The target is a DUF5519 family protein from Alphaproteobacteria, with this sequence: MMTDQARSTLPREAKGPFAPPPILGGPAQVVADAIAAWPEVKATTHWHLNDQTRVDGIDFYVGPDELGHIHLDGTIHLATTLELGAEMAAEGLGKPFPWARGWTMASVNRLGPDVAVSLFRRNYDRLRPAAH

Its binding site combined strand residues, including D56, T75, H77 and M105, with loops carrying H48 to N50, D73 and K95 to W99, and a helix carrying R110.

The starting design was a 94-residue minibinder: MEKELLKALDKYLSLKNSEEKDEVELEDLIWEVKEVAYYKYEDLKDHPNAPLVKEFSEFVEKAMQKYPLETLVKNPEFRKEFDKKAEEVKKAFQ

A model of the two together, with the target as the first chain:
Amino acid sequence: MMTDQARSTLPREAKGPFAPPPILGGPAQVVADAIAAWPEVKATTHWHLNDQTRVDGIDFYVGPDELGHIHLDGTIHLATTLELGAEMAAEGLGKPFPWARGWTMASVNRLGPDVAVSLFRRNYDRLRPAAH
Amino acid sequence: MEKELLKALDKYLSLKNSEEKDEVELEDLIWEVKEVAYYKYEDLKDHPNAPLVKEFSEFVEKAMQKYPLETLVKNPEFRKEFDKKAEEVKKAFQ
Repeated sequence: MMTDQARSTLPREAKGPFAPPPILGGPAQVVADAIAAWPEVKATTHWHLNDQTRVDGIDFYVGPDELGHIHLDGTIHLATTLELGAEMAAEGLGKPFPWARGWTMASVNRLGPDVAVSLFRRNYDRLRPAAH
Repeated sequence: MEKELLKALDKYLSLKNSEEKDEVELEDLIWEVKEVAYYKYEDLKDHPNAPLVKEFSEFVEKAMQKYPLETLVKNPEFRKEFDKKAEEVKKAFQ
């Protein structure tokens, strides 16, 4: 069902090939390094939505499930549920992402690396509750 | 399709010179315009003026890769070019 999803939430095959993730630099790299160390996490290139030959960031997966991604510009799109996203928004940490129901948008530069990691961690824990 | 883009542009253009000058609100408006242009481009790609939308989103993307948005919103050269491109895109899709 393509009608309720933005292209960024499509299966990986539609989002471009798996490839080693780019180096982001700065605070975004601190976030990416932390996430990549979590059990079952795979980091891969996030390709530009409108030109899948261009690198635009890092996608993170927990098994088959997308955790979220960080763009080269420091924008985070986190694959939350409506409930988790609403909690983050109420805390002032993110806001609803308009083009994927339930997803949350946030900024590494606005949050700083520690808070950004914590947002990813909350969604990771949702995807892998048995890993506690 | 172009309704979301025009809505975001109109909101930004109507508020950019507000006497209240809330820079965080201005950052959010610019961020929203960039996100709409980026995510709605596929819906517009067959429009003869679609290249203007792509050029606009890429301009902002490149700037944000170099500097935080809170820095860009205070930069008069960035603001002038952003406003120029925003007006250009708005005219092209009305």

It met the target through its second and third helices. All structures and outcomes here were computed, and none came from an experiment. Each variant was built from the best design so far, called the working design, and compared with it.

With V24→E + E42→Q + Q65→E, predicted binding to the target went up. Binder E42 had rested against target R7, whereas Q42 lay against L49 and hydrogen-bonded to its backbone and to N50. Binder E24 only grazed target R110, and E65 kept its predecessor's contacts with target L72 and D73 while bringing a like charge near D56. The new hydrogen bonds offered a plausible explanation, though no edit was isolated. All three entered the working design.

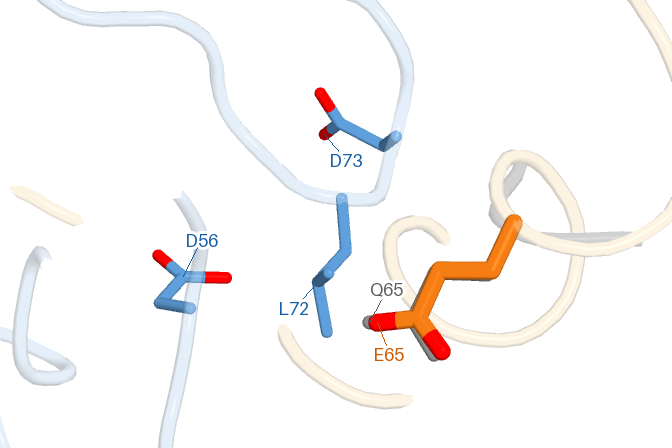
Q65→E near target D56, L72 and D73, with the old side chain in gray, the new one in orange and target residues in blue. Here and below, any dashes link polar atoms that lie close in one sampled model; the text follows the consensus of the predictions, so the two can differ.

Once the binder acquired Y38→T + E61→N + E65→I, the modelled complex was about as stable as before. The small T38 kept a backbone hydrogen bond to target N50 but gave up tyrosine's contacts with H48, L49, D56 and H71. Binder N61 hydrogen-bonded to target D73 instead of H48, and both N61 and I65 removed negative charge near target D56. Reduced repulsion may have offset the lost packing. The edits were not kept.

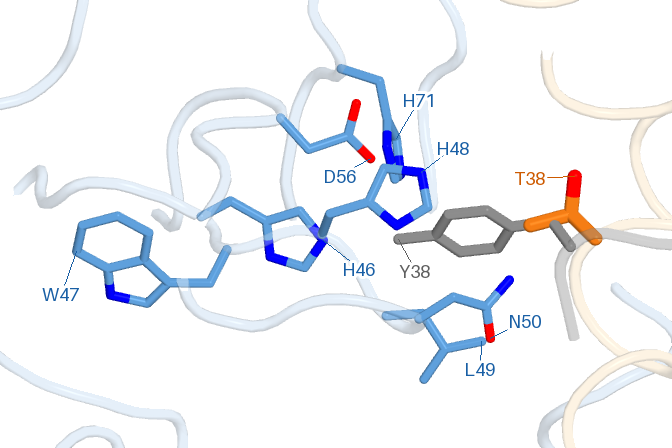
Y38→T beside target H48, L49, N50, D56 and H71.

After E35→H, the binder showed a loss in predicted affinity. Histidine preserved the hydrogen bond to target H77 but leaned on W99 instead of M105, and binder W31 lost contact with target K95. This altered packing apparently outweighed any benefit from removing a negative charge near target D73, so E35 stayed.

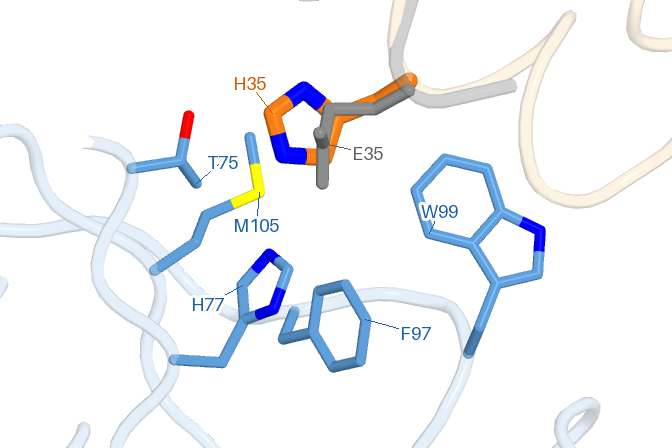
E35→H among target H77, W99 and M105.

Making V36→A + Y39→M raised predicted binding. Binder A36 still touched target W99, and M39 retained packing against target L49, F97 and W99 while giving up tyrosine's contacts with H77. Elsewhere, binder E32 gained a salt bridge to target K95, and binder Y38 lost its hydrogen bond to target D56. Slimmer side chains may have settled more easily around the target's aromatic loop. Both edits were carried forward.

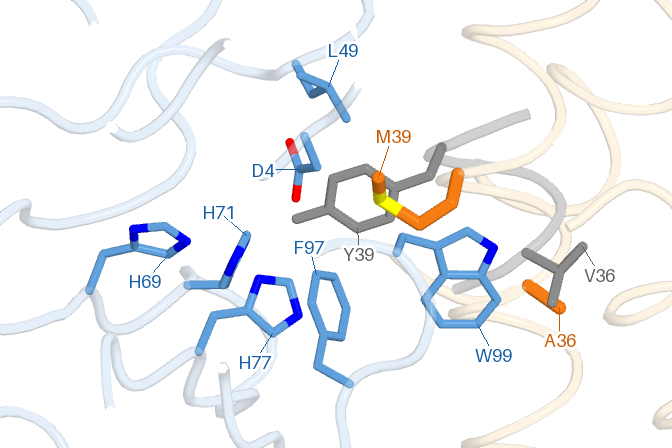
V36→A + Y39→M near target L49, H77, F97 and W99.

With Q42→E + D43→E + M64→L, the complex was predicted to be far less stable. Binder E42 still touched target L49 but lost the hydrogen bonds to its backbone and to N50. Glutamate lacks glutamine's amide donor, which could explain that loss. Binder position 43 made no lasting contact either way, and L64 lay against target D73 as methionine had, but neither edit could be cleared of blame. The variant was dropped.

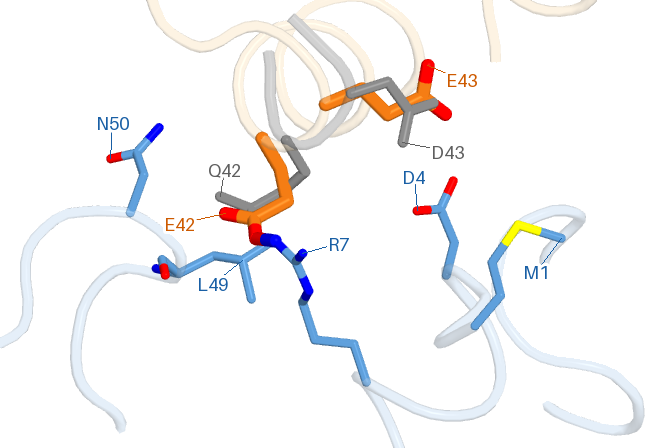
Q42→E + D43→E with target R7, L49 and N50.

M64→H brought a large loss in predicted affinity. Histidine kept methionine's contact with target D73 and even added a hydrogen bond, so the local contacts did not explain the result. Farther away, binder E4 lost touch with target W99, as did binder E24 with target R110, suggesting a shifted pose. M64 was retained.

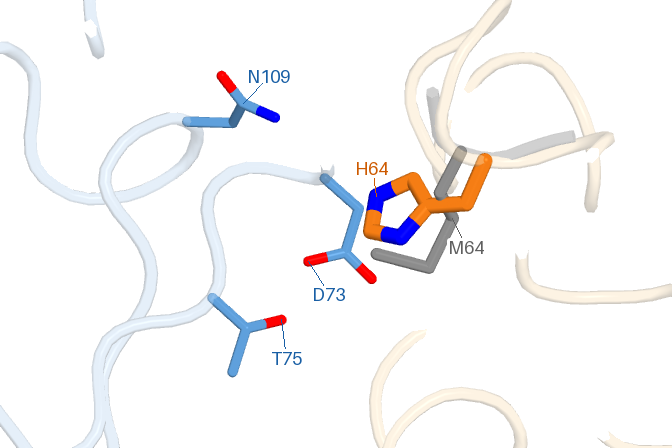
M64→H beside target D73, T75 and N109.

When W31→L + Y38→Q + K45→I was made, predicted binding fell sharply. Binder W31 had spread across target T75, K95, M105, A106 and S107 and hydrogen-bonded to T75, whereas leucine reached only M105. Binder Q38 kept just the backbone hydrogen bond to target N50, and loop position 45 remained without a steady partner. Removing both aromatic rings probably cost too much packing, and the working design was unchanged.

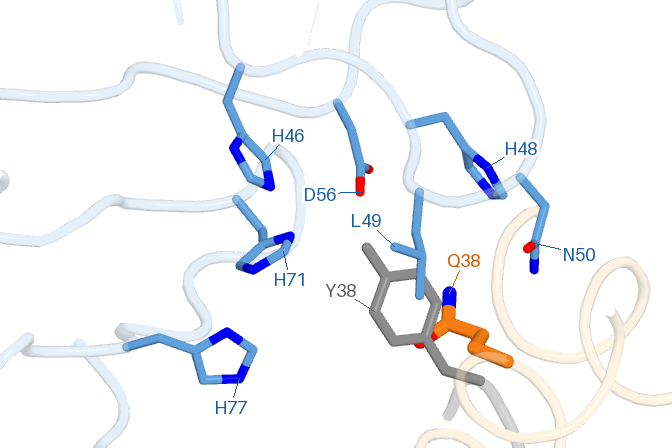
Y38→Q near target H48, L49, N50 and H71.

Once the binder acquired Q42→F, the modelled complex was much less stable. The ring lay against target R7 and L49 but could not reproduce glutamine's hydrogen bonds to the L49 backbone and N50. This single edit suggested that the target loop needed a polar partner here more than extra hydrophobic surface. Q42 stayed.

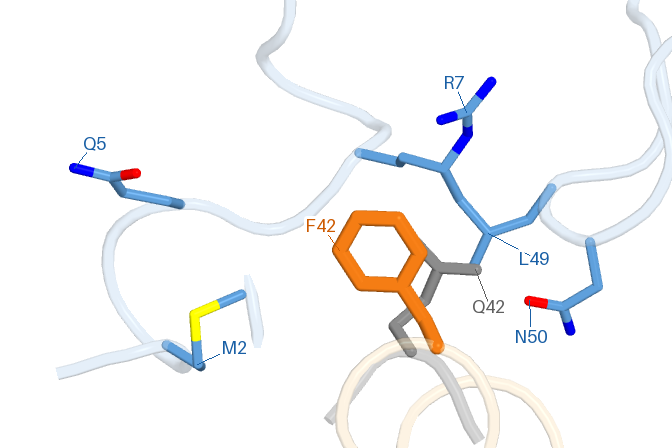
Q42→F beside target R7, L49 and N50.

After D28→E + E35→I, predicted affinity was far below that of the working design. Binder E28 kept the salt bridge to target R110 and reached K95 as well. Binder I35, however, touched only target W99, losing the hydrogen bond to H77 and the contact with M105. Binder K34 also lost its hydrogen bond to target T75. Position 35 seemed the likelier cause, and both edits were discarded.

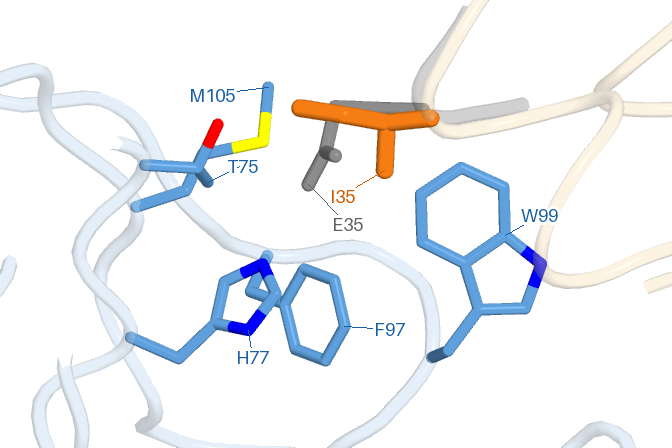
E35→I among target T75, H77, W99 and M105.

With M39→I + Y41→M + E61→L, computed binding dropped steeply. The branched I39 touched target F97 and W99 but no longer reached L49. Binder M41 kept the contact with target N50, while L61 lost glutamate's hydrogen bond to target H48 and only brushed that residue. A looser hold on this target loop may have been responsible. None of the edits was kept.

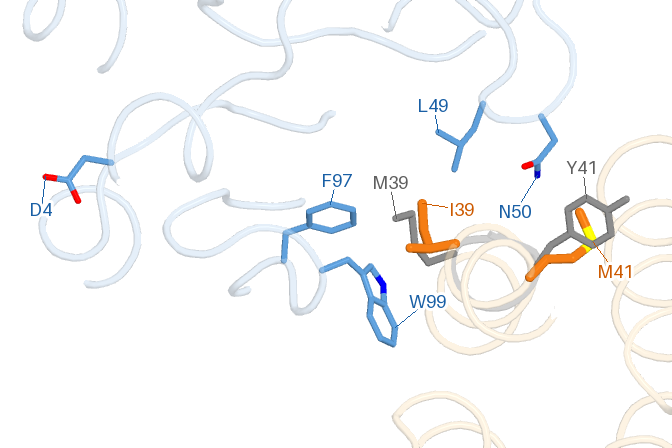
M39→I + Y41→M near target L49, N50, F97 and W99.

The complex carrying D28→Q + E58→Y was predicted to be about as stable as before. Binder Q28 replaced the salt bridge to target R110 with a hydrogen bond, and binder Y58 exchanged a salt bridge to target R54 for packing on H48. The new contacts apparently made up for the old ones, and the working design stayed as it was.

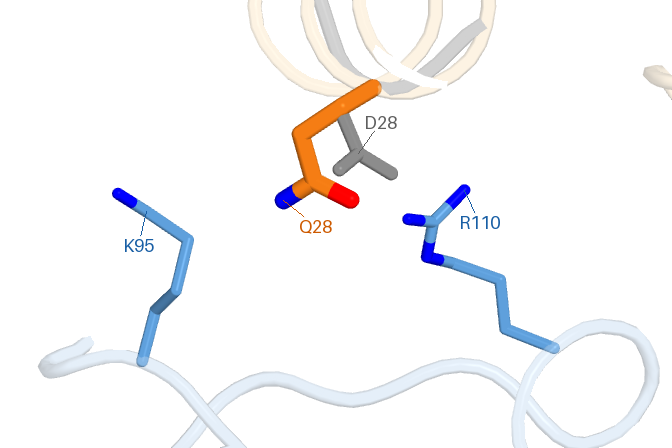
D28→Q with target K95 and R110.

After E35→A, the binder showed a large loss in predicted affinity. No reliable pose emerged, so the new contacts were unknown. A methyl group cannot replace glutamate's hydrogen bond to target H77 and offers little surface to W99 and M105, which was a likely reason. E35 was again retained.

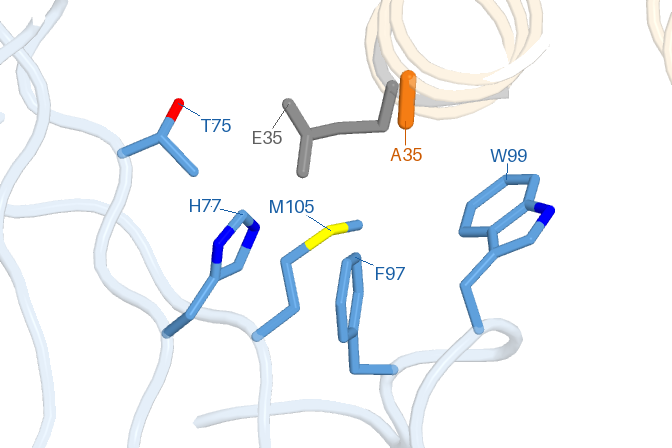
E35→A with target H77, W99 and M105.

Making Y38→K increased predicted binding. Like tyrosine, lysine lay along target H48 and L49 and kept the backbone hydrogen bond to N50. It lost the contact with target H71 but formed a salt bridge with D56, an acid that also had binder E61 and E65 nearby. A long carbon chain with a positive tip seemed well suited to this acidic neighborhood. K38 joined the working design.

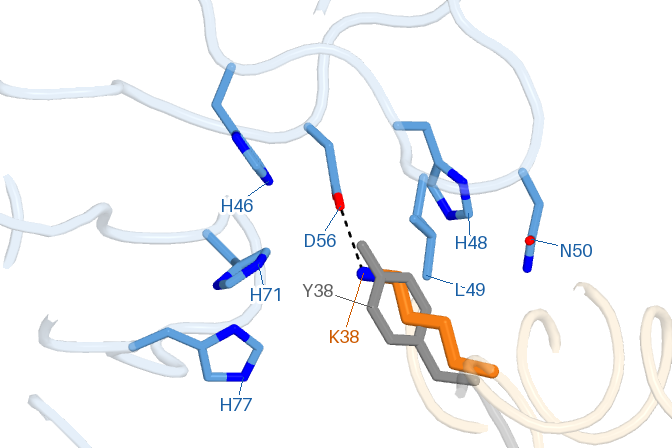
Y38→K beside target H48, L49, N50 and D56.

Once the binder acquired M39→Y, the modelled complex was about equally stable. The restored tyrosine covered target L49, F97 and W99 and added contact with H77, while binder K38 slipped off target H48. M39 stayed. The tie hinted that the earlier paired gain owed something to A36, although position 38 had changed in between.

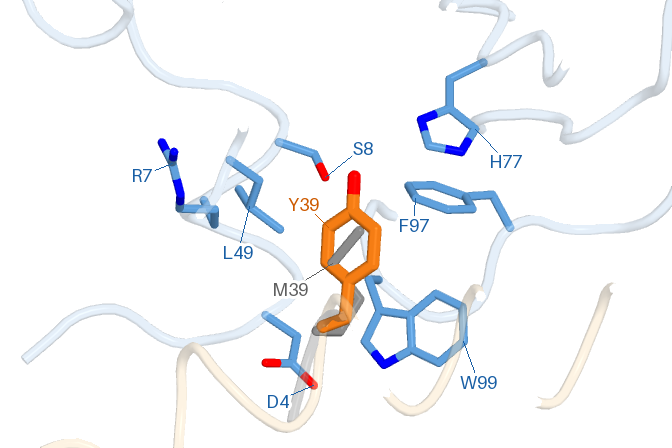
M39→Y among target L49, H77, F97 and W99.

K34→R caused a large loss in predicted affinity. Arginine made the same salt bridge to target D73 and hydrogen bond to T75, so those contacts did not account for it. The bulkier group may have nudged the interface, since binder W31 parted from target K95 and binder E4 from target P98. K34 was kept.

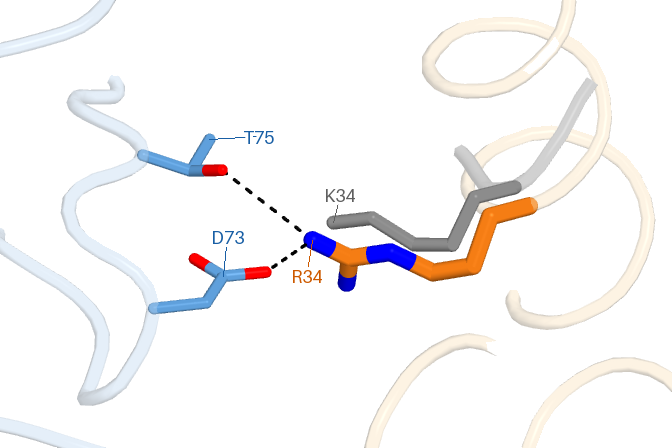
K34→R beside target D73 and T75.

With E32→S, predicted binding stayed roughly level. Serine hydrogen-bonded to target K95 where glutamate had formed a salt bridge, suggesting that a neutral polar partner was enough there. The edit was not adopted.

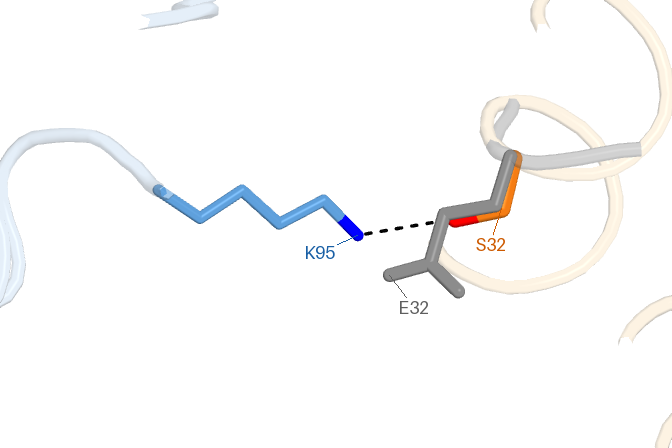
E32→S next to target K95.

When the binder acquired D28→K, the complex was predicted to be far less stable, and its pose could not be placed with confidence. Binder D28 had formed salt bridges with target K95 and R110, so reversing its charge probably turned attraction into repulsion. D28 remained.

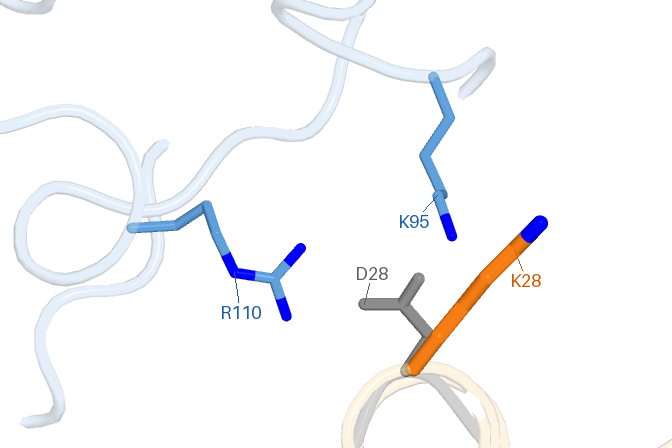
D28→K laid onto the working design's pose, with target K95 and R110.

The best design overall carried V24→E + V36→A + Y38→K + Y39→M + E42→Q + Q65→E. It had a confidently modelled interface and was predicted to bind far better than the starting design.

Its sequence was: MEKELLKALDKYLSLKNSEEKDEEELEDLIWEVKEAAKMKYQDLKDHPNAPLVKEFSEFVEKAMEKYPLETLVKNPEFRKEFDKKAEEVKKAFQ

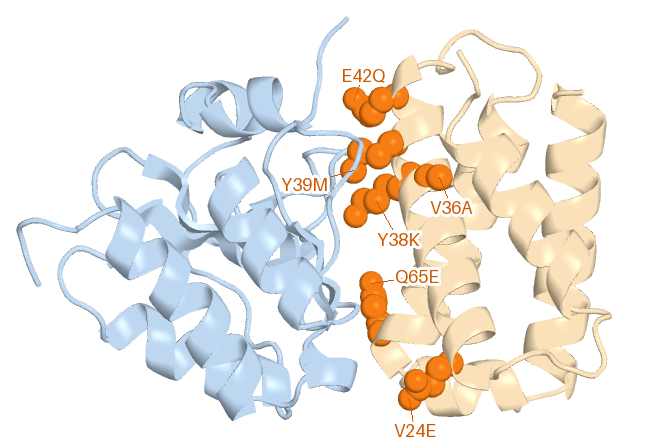
The final complex, with the target in pale blue, the binder in pale orange and side chains that differ from the start as orange spheres.

The predictions favored a binder whose second helix carried most of the interface. For packing, they favored the broad ring of W31 over the target's strands, and methionine or tyrosine at 39, alongside a small A36, against the target's W99 loop. For polar contacts, they favored binder E35 facing target H77 and binder Q42 facing target L49 and N50. The preferred charges complemented the site, with binder K34 and K38 opposite target D73 and D56, and binder D28 between target K95 and R110. On the third helix, they favored methionine at 64.

Neutral polar side chains were tolerated at binder position 32 and, in a paired edit, at 28 and 58. The predictions argued against a positive charge at 28, arginine at 34, histidine or alanine at 35, phenylalanine at 42 and histidine at 64. Leucine at 31 or 61 and isoleucine at 35 or 39 also appeared in designs with much weaker predicted binding, though only alongside other edits.